Antibody variants against the Escherichia coli transcriptional activator XapR

Target, XapR (possibly a single domain): MPGSGEWRQNHRTGFTSLRLHESAFLVAMPEEHHLSSFSTVPLEALRDEYFVTMPPVYTDWDFLQRVCQQVGFSPVVIREVNEPQTVLAMVSMGIGITLIADSYAQMNWPGVIFRPLKQRIPADLYCL

Starting antibody Fv, with each chain numbered sequentially: VH: QVQLQESGPGLVAPSQSLSITCTVSGFSLEYYGVNWVRQPPGKGLEWLGMIKHDGSTSYNSALKSRLSISKDNSKSQVFLKMNSLHTDDTARYYCARNRSMRLGYWGQGTTLTVSS VL: DIVLTQSPASLSASVGETVTITCRASGNIKRNLAWYQQKQGKSPQLLVYYASRLADGVPSRFSGSGSGTQYSLKINSLQPDDFGSYYCQHVPKNSSTFGGGTKLEIK

In silico complex, binder last:
Amino acid sequence: MPGSGEWRQNHRTGFTSLRLHESAFLVAMPEEHHLSSFSTVPLEALRDEYFVTMPPVYTDWDFLQRVCQQVGFSPVVIREVNEPQTVLAMVSMGIGITLIADSYAQMNWPGVIFRPLKQRIPADLYCL
Amino acid sequence: QVQLQESGPGLVAPSQSLSITCTVSGFSLEYYGVNWVRQPPGKGLEWLGMIKHDGSTSYNSALKSRLSISKDNSKSQVFLKMNSLHTDDTARYYCARNRSMRLGYWGQGTTLTVSS
Amino acid sequence: DIVLTQSPASLSASVGETVTITCRASGNIKRNLAWYQQKQGKSPQLLVYYASRLADGVPSRFSGSGSGTQYSLKINSLQPDDFGSYYCQHVPKNSSTFGGGTKLEIK
Repeated sequence: MPGSGEWRQNHRTGFTSLRLHESAFLVAMPEEHHLSSFSTVPLEALRDEYFVTMPPVYTDWDFLQRVCQQVGFSPVVIREVNEPQTVLAMVSMGIGITLIADSYAQMNWPGVIFRPLKQRIPADLYCL
Repeated sequence: QVQLQESGPGLVAPSQSLSITCTVSGFSLEYYGVNWVRQPPGKGLEWLGMIKHDGSTSYNSALKSRLSISKDNSKSQVFLKMNSLHTDDTARYYCARNRSMRLGYWGQGTTLTVSS
Repeated sequence: DIVLTQSPASLSASVGETVTITCRASGNIKRNLAWYQQKQGKSPQLLVYYASRLADGVPSRFSGSGSGTQYSLKINSLQPDDFGSYYCQHVPKNSSTFGGGTKLEIK
């Protein structure tokens, strides 16, 4: 039965288009970054930061840019790298910060600190 | 444009107190800290202390008993106060914005002379 | 508390020479070190942060290097505008300290 059998009427009444994983973007920053003193980081506080990003297959950066623009700034991207561990390596080296799904905070990333944003930005995937 | 500008009394007698104001623009004190640094004539830079976004402060341990840093976010101002001045406190006083692992923006500094 | 020892305290060099200034930390500062240039009568200007990252607008003839307790600033092909004082700084989130400075003078 599982998620692939979502077309039954009783199943539709309690609709089962459940999220496979509810997630939000975190800000990832170097260990000594001044923003690490926030418990939740206001999105506006990122306006003067340099960003390291990933290709669209990992992160919808166009969406994140629009969210930043709604609070009055356009993020400055100084580097795009191929995959998440490379982005976090760059962050640990102090090259910049990034916005990344909260699942990456579950692993040990030496020299990187993760913080939630005051404005929750969903990074969710849906399964049909 | 990020800018910082110091203003102070210029000349103060020994044993008196110093008050210097750093006025900032182009950024919010709600999100950034400010550092105070001084430089005696012909000498190097000495960190005095800082105030963070949340109002918490840290001070140079050698000067801690005489220093107080405060701010007013709504006026975009940071205040340095120093008590019991000596002639050795004669220096140029700077404020600088704290940014991750660097002080990228500095004021022009204001000179304090402590003399009778 | 971290102590930074800068050397040399002063240095004479000619235009076109290459010079290296060193900064030694009393403990591992994990590359959390910045370099500043200060010209006579002016505010310090950031050159390098995180040991090796050039600040915006800094010419590529400046370079920083080092790790652990040993750090260097190298200036290739000195220009007349490069003469002045240089400072290293350890920049943790809750404190700071400066090196004693290096005065670079024209020979």

All structures and binding effects described here are predicted by computation, and none is measured in the laboratory.

1. The first mutant is heavy N98Y+S100V. In the starting design, which serves as the baseline, heavy Asn98 grazes target His34, while heavy Ser100 rests against target His33 and hydrogen-bonds to His34 through its backbone. Predicted binding is much weaker. The mutant has no reliable pose, so its contacts are unknown. Two larger side chains may be more than this stretch of CDR-H3 can accommodate.

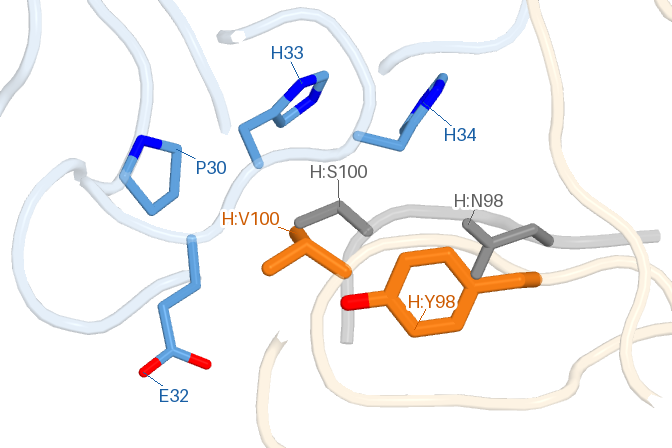
Heavy N98Y+S100V beside target Pro30, Glu32, His33 and His34, with old side chains in gray, new ones in orange and target residues in blue. The close-ups each come from a single predicted structure, whose polar contacts are dashed; the description keeps to bonds found in a majority of the models.

2. Heavy S100E + light N32H replaces the same serine and an asparagine at the edge of target Glu32. Predicted affinity is far lower, and the antibody cannot be placed with confidence. A new carboxylate could be repelled by this acidic part of the target, but its effect cannot be separated from that of the histidine.

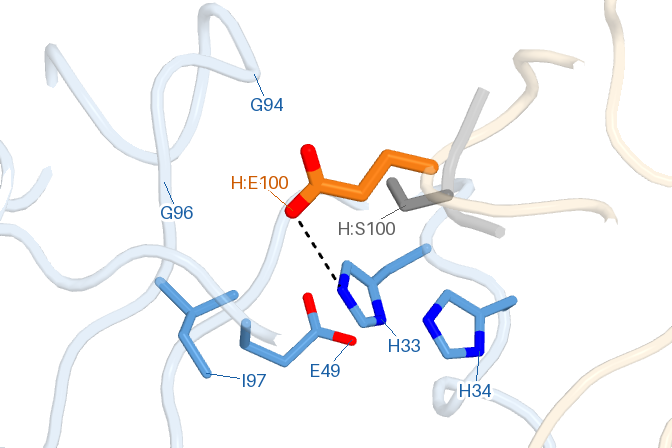
Heavy S100E near target His33, His34, Glu49 and Gly94.

3. Light Y50L+P92H alters two loops. Light Tyr50 hydrogen-bonds to the backbone of target Ser92 and lies against Met93 and Gly94, whereas light Pro92 only brushes target Glu32. The mutant is predicted to bind much worse. No dependable pose emerges, although loss of the tyrosine's broad ring and hydroxyl is a plausible cause.

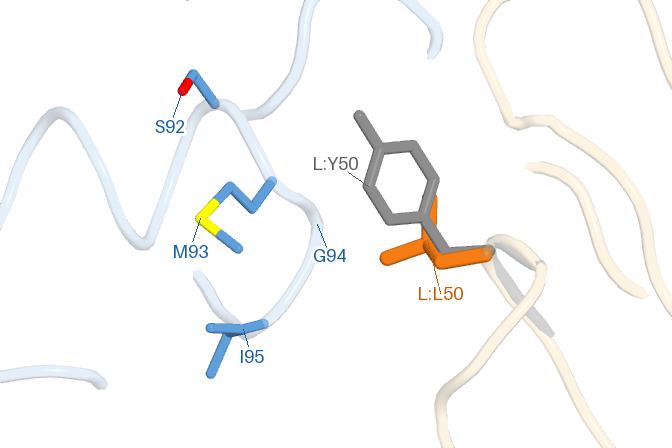
Light Y50L, superimposed on the baseline pose, with target Ser92, Met93, Gly94 and Ile95.

4. Heavy R99A + light R53N+K93R changes three basic residues. Heavy Arg99 contacts target Asp48 and bonds to its backbone, and light Arg53 leans on target Ile95. Light Lys93 hydrogen-bonds to target Ser36 and, through its backbone, to Glu32. Predicted binding is much stronger, and the mutant becomes the baseline. Light Asn53 keeps the Ile95 contact and adds hydrogen bonds to the target backbone at Met93 and Gly94. Light Arg93 retains the lysine's bonds, adding a salt bridge with target Glu32 and a bond to the Glu31 backbone. Heavy Ala99 merely grazes target His34, and light Tyr50 loses its bond to target Ser92. A short amide suits exposed backbone and arginine suits an acidic loop, but no single change can be credited.

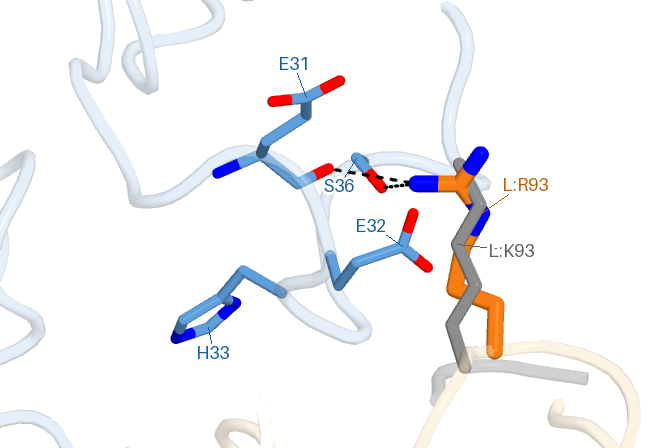
Light K93R with target Glu31, Glu32, His33 and Ser36.

5. Heavy R102Y + light D56P replaces two residues that scarcely reach target Tyr50. The pair is expected to reduce affinity. Both new side chains pack against that tyrosine, as does light Tyr49, but light Asn53 loses both bonds to the target backbone and heavy Met101 leaves target His33. The added packing apparently does not repay these losses.

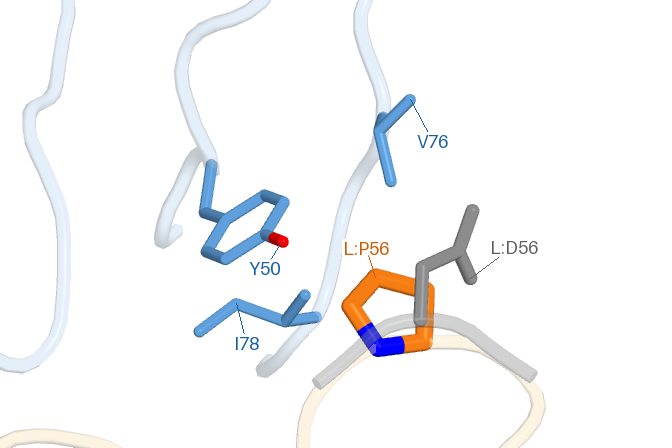
Light D56P near target Tyr50, Val76 and Ile78, with the baseline superimposed on the mutant pose.

6. Heavy Y31S+R97M+S100N changes three contact residues. Heavy Tyr31 covers target Pro42, Glu44 and Ala45 and bonds to Glu44, heavy Arg97 forms a salt bridge with target Asp48, and heavy Ser100 bonds to target His33, His34 and Glu49. Predicted affinity is much lower. The antibody adopts a different pose, in which heavy Ser31 and Asn100 bond to target Arg47, Asn100 also reaches target Tyr50 and Val76, and heavy Met97 has no stable partner. Losing the aromatic packing and the salt bridge together probably undermines the original pose.

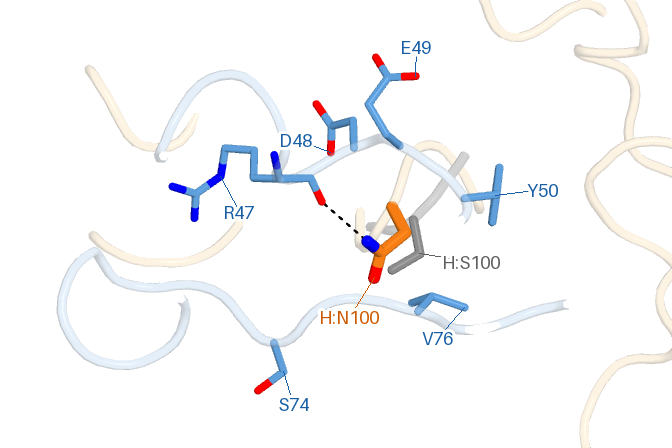
Heavy S100N near target Arg47, Tyr50 and Val76, with the baseline superimposed on the mutant pose.

7. Heavy E30P+S100N pairs the same serine change with replacement of a glutamate that skims target Phe38. Predicted binding is reduced. Heavy Pro30 remains peripheral, while heavy Asn100 gives up the target histidines, bonds to the backbone of target Asp48 and Tyr50, and packs against Glu49 and Tyr50. This exchange may be unfavorable, or proline may strain CDR-H1.

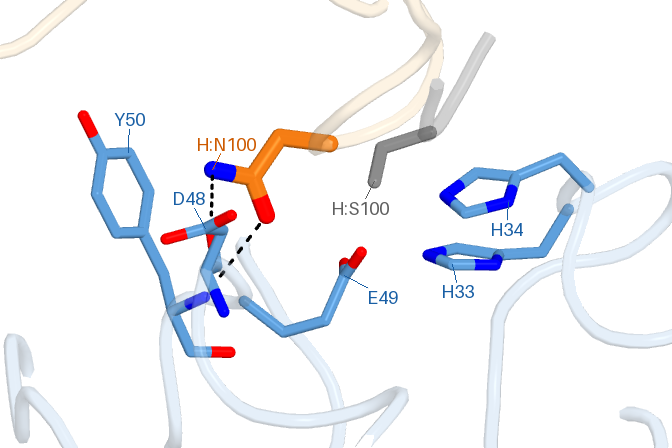
Heavy S100N with target His33, His34, Asp48, Glu49 and Tyr50.

8. Heavy Y32F+N98P changes two neighbors of target His34, which heavy Tyr32 packs against and heavy Asn98 only grazes. Predicted affinity is higher, and both changes enter the baseline. Heavy Pro98 now sits against His34, and heavy Phe32 against target Ala45 and Arg47. Heavy Tyr105 gains contact with target Asp48, although a few hydrogen bonds are lost elsewhere. Proline may hold CDR-H3 in a suitable shape, and the ring at heavy position 32 may settle more easily without its hydroxyl.

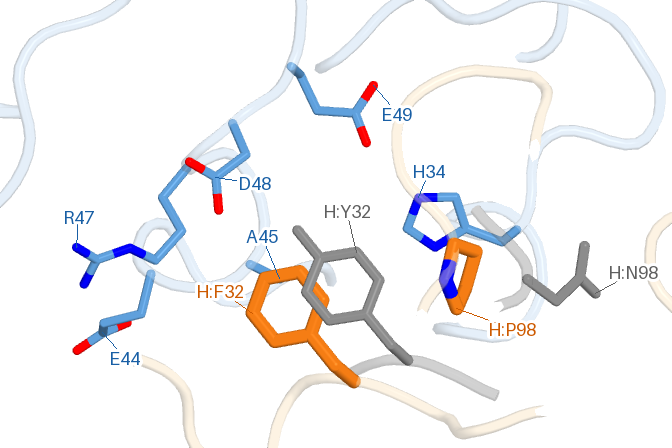
Heavy Y32F+N98P with target His34, Ala45, Arg47 and Asp48.

9. In heavy S100V + light P92L+R93N, the outgoing serine bonds to target Glu49 and the proline brushes target Glu32. The arginine lies along target Glu32, Ser36 and Ser37, bonding to the first two. Predicted binding is essentially unchanged, and the baseline is kept. Light Asn93 preserves both hydrogen bonds, light Leu92 packs against target Glu32, and heavy Val100 meets target Tyr50. The new packing may offset the lost contacts. Valine's acceptance here casts suspicion on heavy N98Y in mutant 1, although the backgrounds differ.

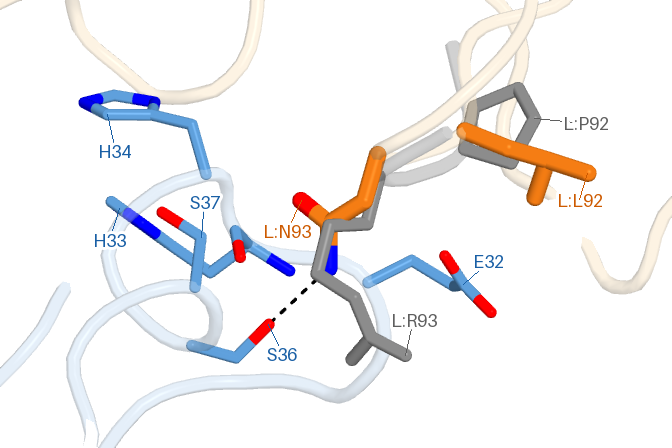
Light P92L+R93N with target Glu32, Ser36 and Ser37.

10. Heavy P98A + light N53L replaces the proline on target His34 and the asparagine that bonds to the target Gly94 backbone and contacts Ile95. These changes are expected to reduce affinity sharply. No trustworthy pose is available to explain this. Leucine cannot form side-chain hydrogen bonds and alanine restrains a loop less than proline does, so either could be responsible.

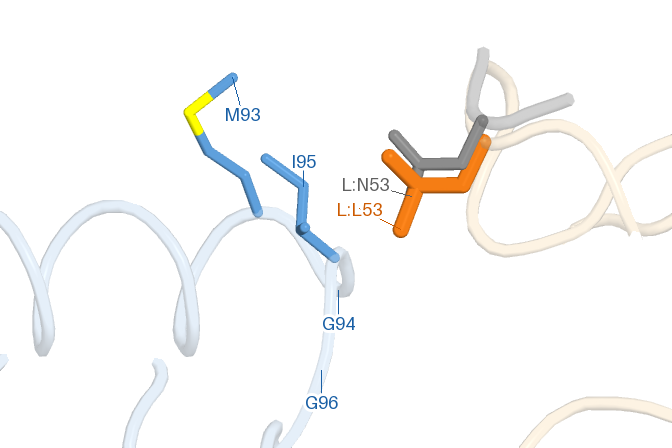
Light N53L, superimposed on the baseline pose, with target Met93, Gly94 and Ile95.

11. Light R31K+R93S+S95L changes the arginine lying along target Glu32, Ser36 and Ser37, plus two residues without persistent target contacts. Predicted affinity is about the same, and the changes are not carried forward. Light Lys31 and Leu95 also find no steady partner, while light Ser93 bonds to target Glu32 through both backbone and side chain. Together with mutant 9, this suggests that a smaller polar residue can serve at light position 93.

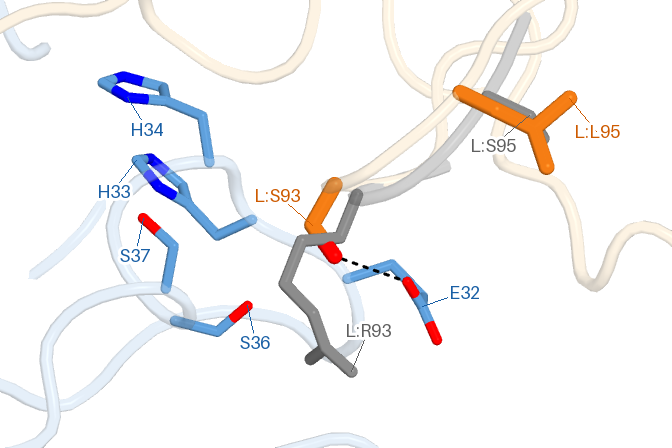
Light R93S+S95L with target Glu32, Ser36 and Ser37.

12. Heavy K52N+L103F replaces a lysine that just reaches target Ser37 and a leucine with no lasting target contact. The mutant is predicted to bind better and becomes the baseline. Heavy Asn52 and Phe103 engage the target no more than their predecessors do. Elsewhere, heavy Phe32 adds contact with target His34, and heavy His53 trades packing against target Ser37 for a hydrogen bond. Direct contacts do not explain the gain, which may come from better support of the loops.

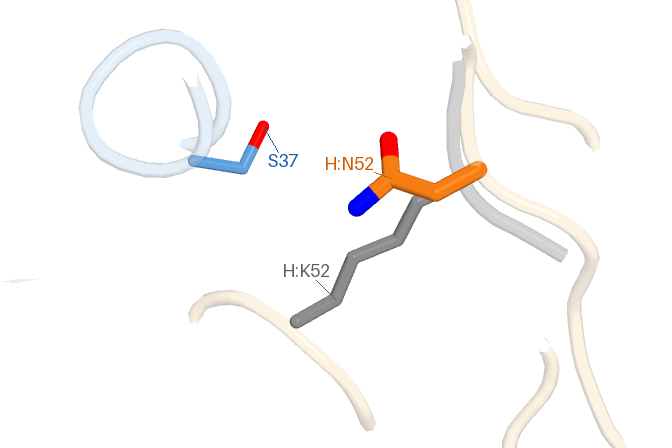
Heavy K52N beside target Ser37.

13. Heavy F32A + light Y50I+P92I replaces two aromatic residues and the proline near target Glu32. Heavy Phe32 contacts target His34, Ala45 and Arg47, and light Tyr50 spans target Pro30, Met93 and Gly94. Predicted binding is weaker. Heavy Ala32 makes no stable contact, light Ile50 reaches only Gly94, and light Asn53 loses its bonds to the target backbone. Light Ile92 packs against Glu32, but this seems too little to replace the two rings.

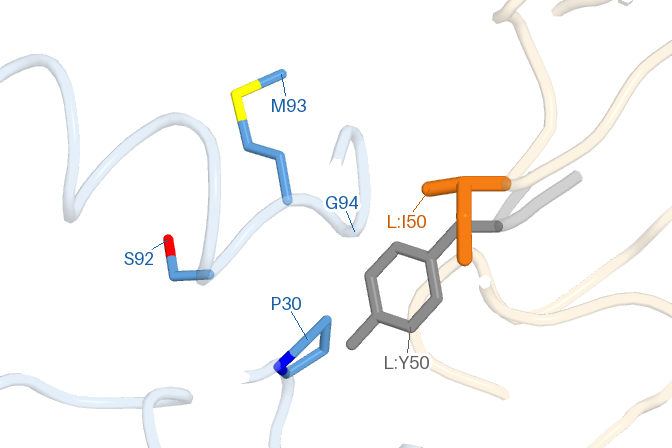
Light Y50I with target Pro30, Ser92, Met93 and Gly94.

14. Heavy G26A+S100Y changes a glycine at the edge of target Arg47 and the serine that bonds to target Glu49 and the Tyr50 backbone. Predicted affinity is far lower. Heavy Ala26 bonds to Arg47 through its backbone, and heavy Tyr100 packs against target Pro30, His33 and Gly94 without the serine's hydrogen bonds. Heavy Phe32 and Pro98 both leave target His34, and heavy Arg97 comes close to the like charge of target Arg47. The bulky ring probably displaces CDR-H3.

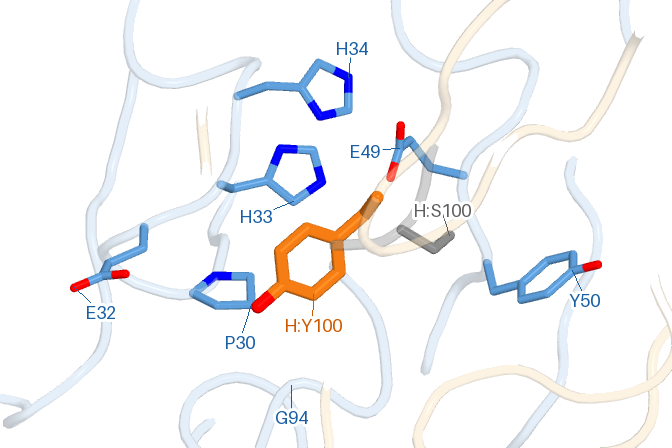
Heavy S100Y with target Pro30, His33, Glu49, Tyr50 and Gly94.

15. Heavy N52V + light N53V replaces two asparagines. The heavy one grazes target Ser37, while the light one bonds to the backbone of target Met93 and Gly94 and touches Ile95. Predicted binding is greatly reduced. Light Val53 keeps only the Ile95 contact, heavy Val52 has no steady partner, and heavy Phe32 and Pro98 lose target His34. As in mutant 10, the missing amide at light position 53 is a likely cause, although neither mutant isolates it.

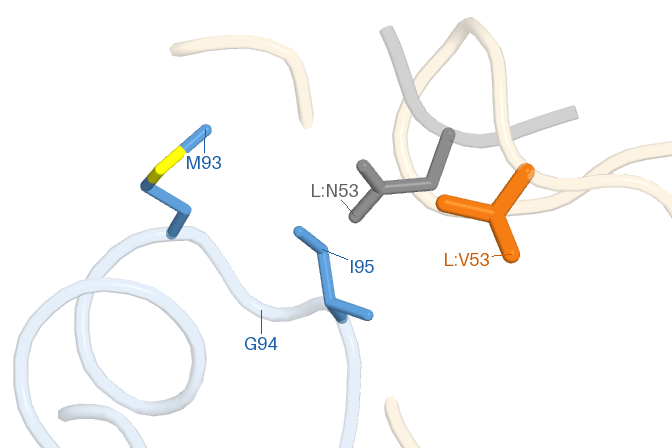
Light N53V with target Met93, Gly94 and Ile95.

16. Heavy R97K + light Y50F makes two conservative changes. Heavy Arg97 both packs against target Asp48 and forms a salt bridge with it, and light Tyr50 covers target Pro30, Met93 and Gly94. The mutant is predicted to bind worse. Heavy Lys97 keeps the salt bridge but not the packing, light Phe50 no longer reaches Pro30, and heavy Ser100 loses its bond to the target Tyr50 backbone. The broader guanidinium, the tyrosine hydroxyl or both appear to contribute to the fit.

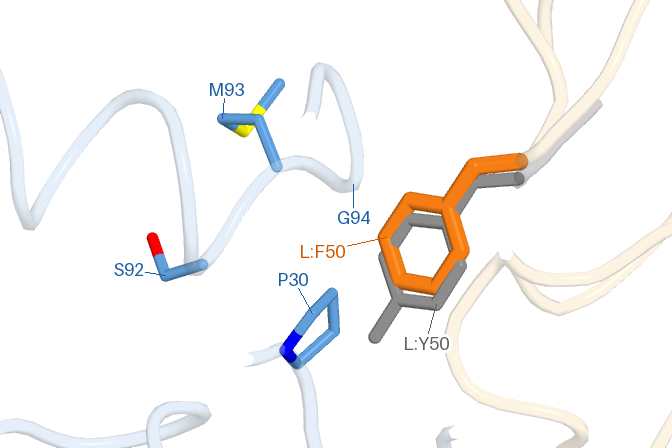
Light Y50F with target Pro30, Ser92, Met93 and Gly94.

17. Heavy P98S + light R93N replaces the proline against target His34 and the arginine along target Glu32, Ser36 and Ser37, which also lies near the like charge of target Arg115. Predicted binding is much weaker. Heavy Ser98 has no stable contact, heavy Phe32 leaves His34, and heavy Ser100 shifts some of its bonding from target Glu49 and Tyr50 to His33 and His34. Light Asn93 bonds only to Ser36. Because light R93N is tolerated in mutant 9, loss of the proline is the likelier cause.

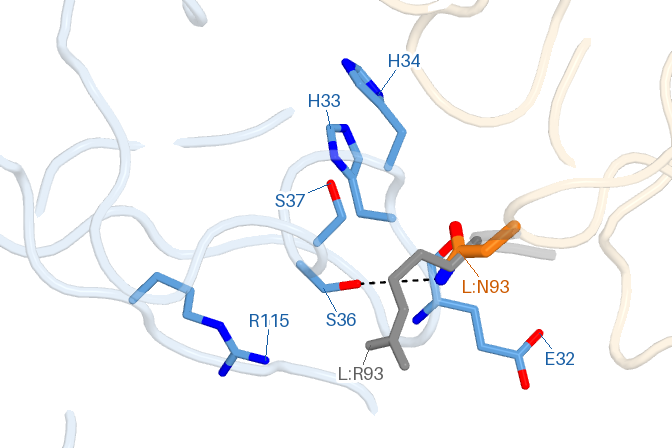
Light R93N with target Glu32, Ser36, Ser37 and Arg115.

The best design is mutant 12, which differs from the start by heavy Y32F+K52N+N98P+R99A+L103F and light R53N+K93R. Its predicted binding is much stronger than that of the starting antibody, and its interface is modelled with confidence.

Final sequence: VH: QVQLQESGPGLVAPSQSLSITCTVSGFSLEYFGVNWVRQPPGKGLEWLGMINHDGSTSYNSALKSRLSISKDNSKSQVFLKMNSLHTDDTARYYCARPASMRFGYWGQGTTLTVSS VL: DIVLTQSPASLSASVGETVTITCRASGNIKRNLAWYQQKQGKSPQLLVYYASNLADGVPSRFSGSGSGTQYSLKINSLQPDDFGSYYCQHVPRNSSTFGGGTKLEIK

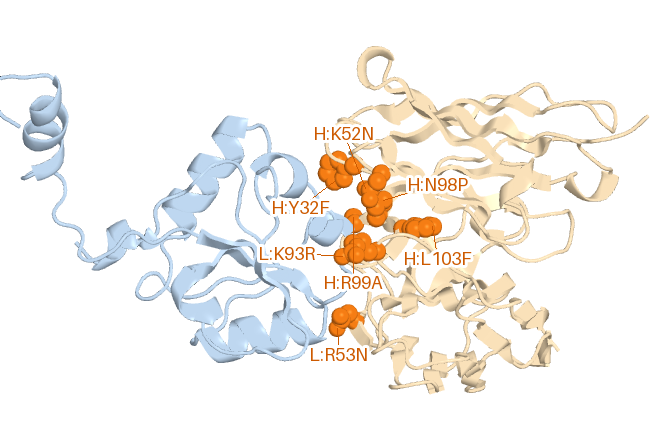
The whole final complex, with the target in pale blue, the antibody in pale orange and side chains that differ from the start as orange spheres.

On the heavy chain, the predictions favor aromatic rings at positions 31 and 32, with tyrosine over target Pro42, Glu44 and Ala45 and phenylalanine against target His34, Ala45 and Arg47. In CDR-H3 they favor Arg97 paired with target Asp48, Pro98 against target His34, and a small residue at position 100, where serine bonds to target Glu49 and Tyr50 and valine is tolerated in one combination. Heavy His53 adds contacts with target Ser37 and Phe38, and heavy Met101 with target Pro30 and His33. The heavy Asn52 and Phe103 pair appears to help indirectly.

On the light chain, the predictions favor Tyr50 across target Pro30, Met93 and Gly94, and Asn53 bonding to the backbone of the latter two. Light position 93 appears to accept several polar side chains facing target Glu32 and Ser36.

The predictions disfavor aliphatic side chains at light positions 50 and 53, replacement of heavy Arg97 or Pro98, loss of the CDR-H1 rings, and glutamate, asparagine or tyrosine at heavy position 100. Extra packing around target Tyr50 also seems a poor trade when it costs the hydrogen bonds of light Asn53. Every mutant combines changes, so these preferences for individual positions remain inferences.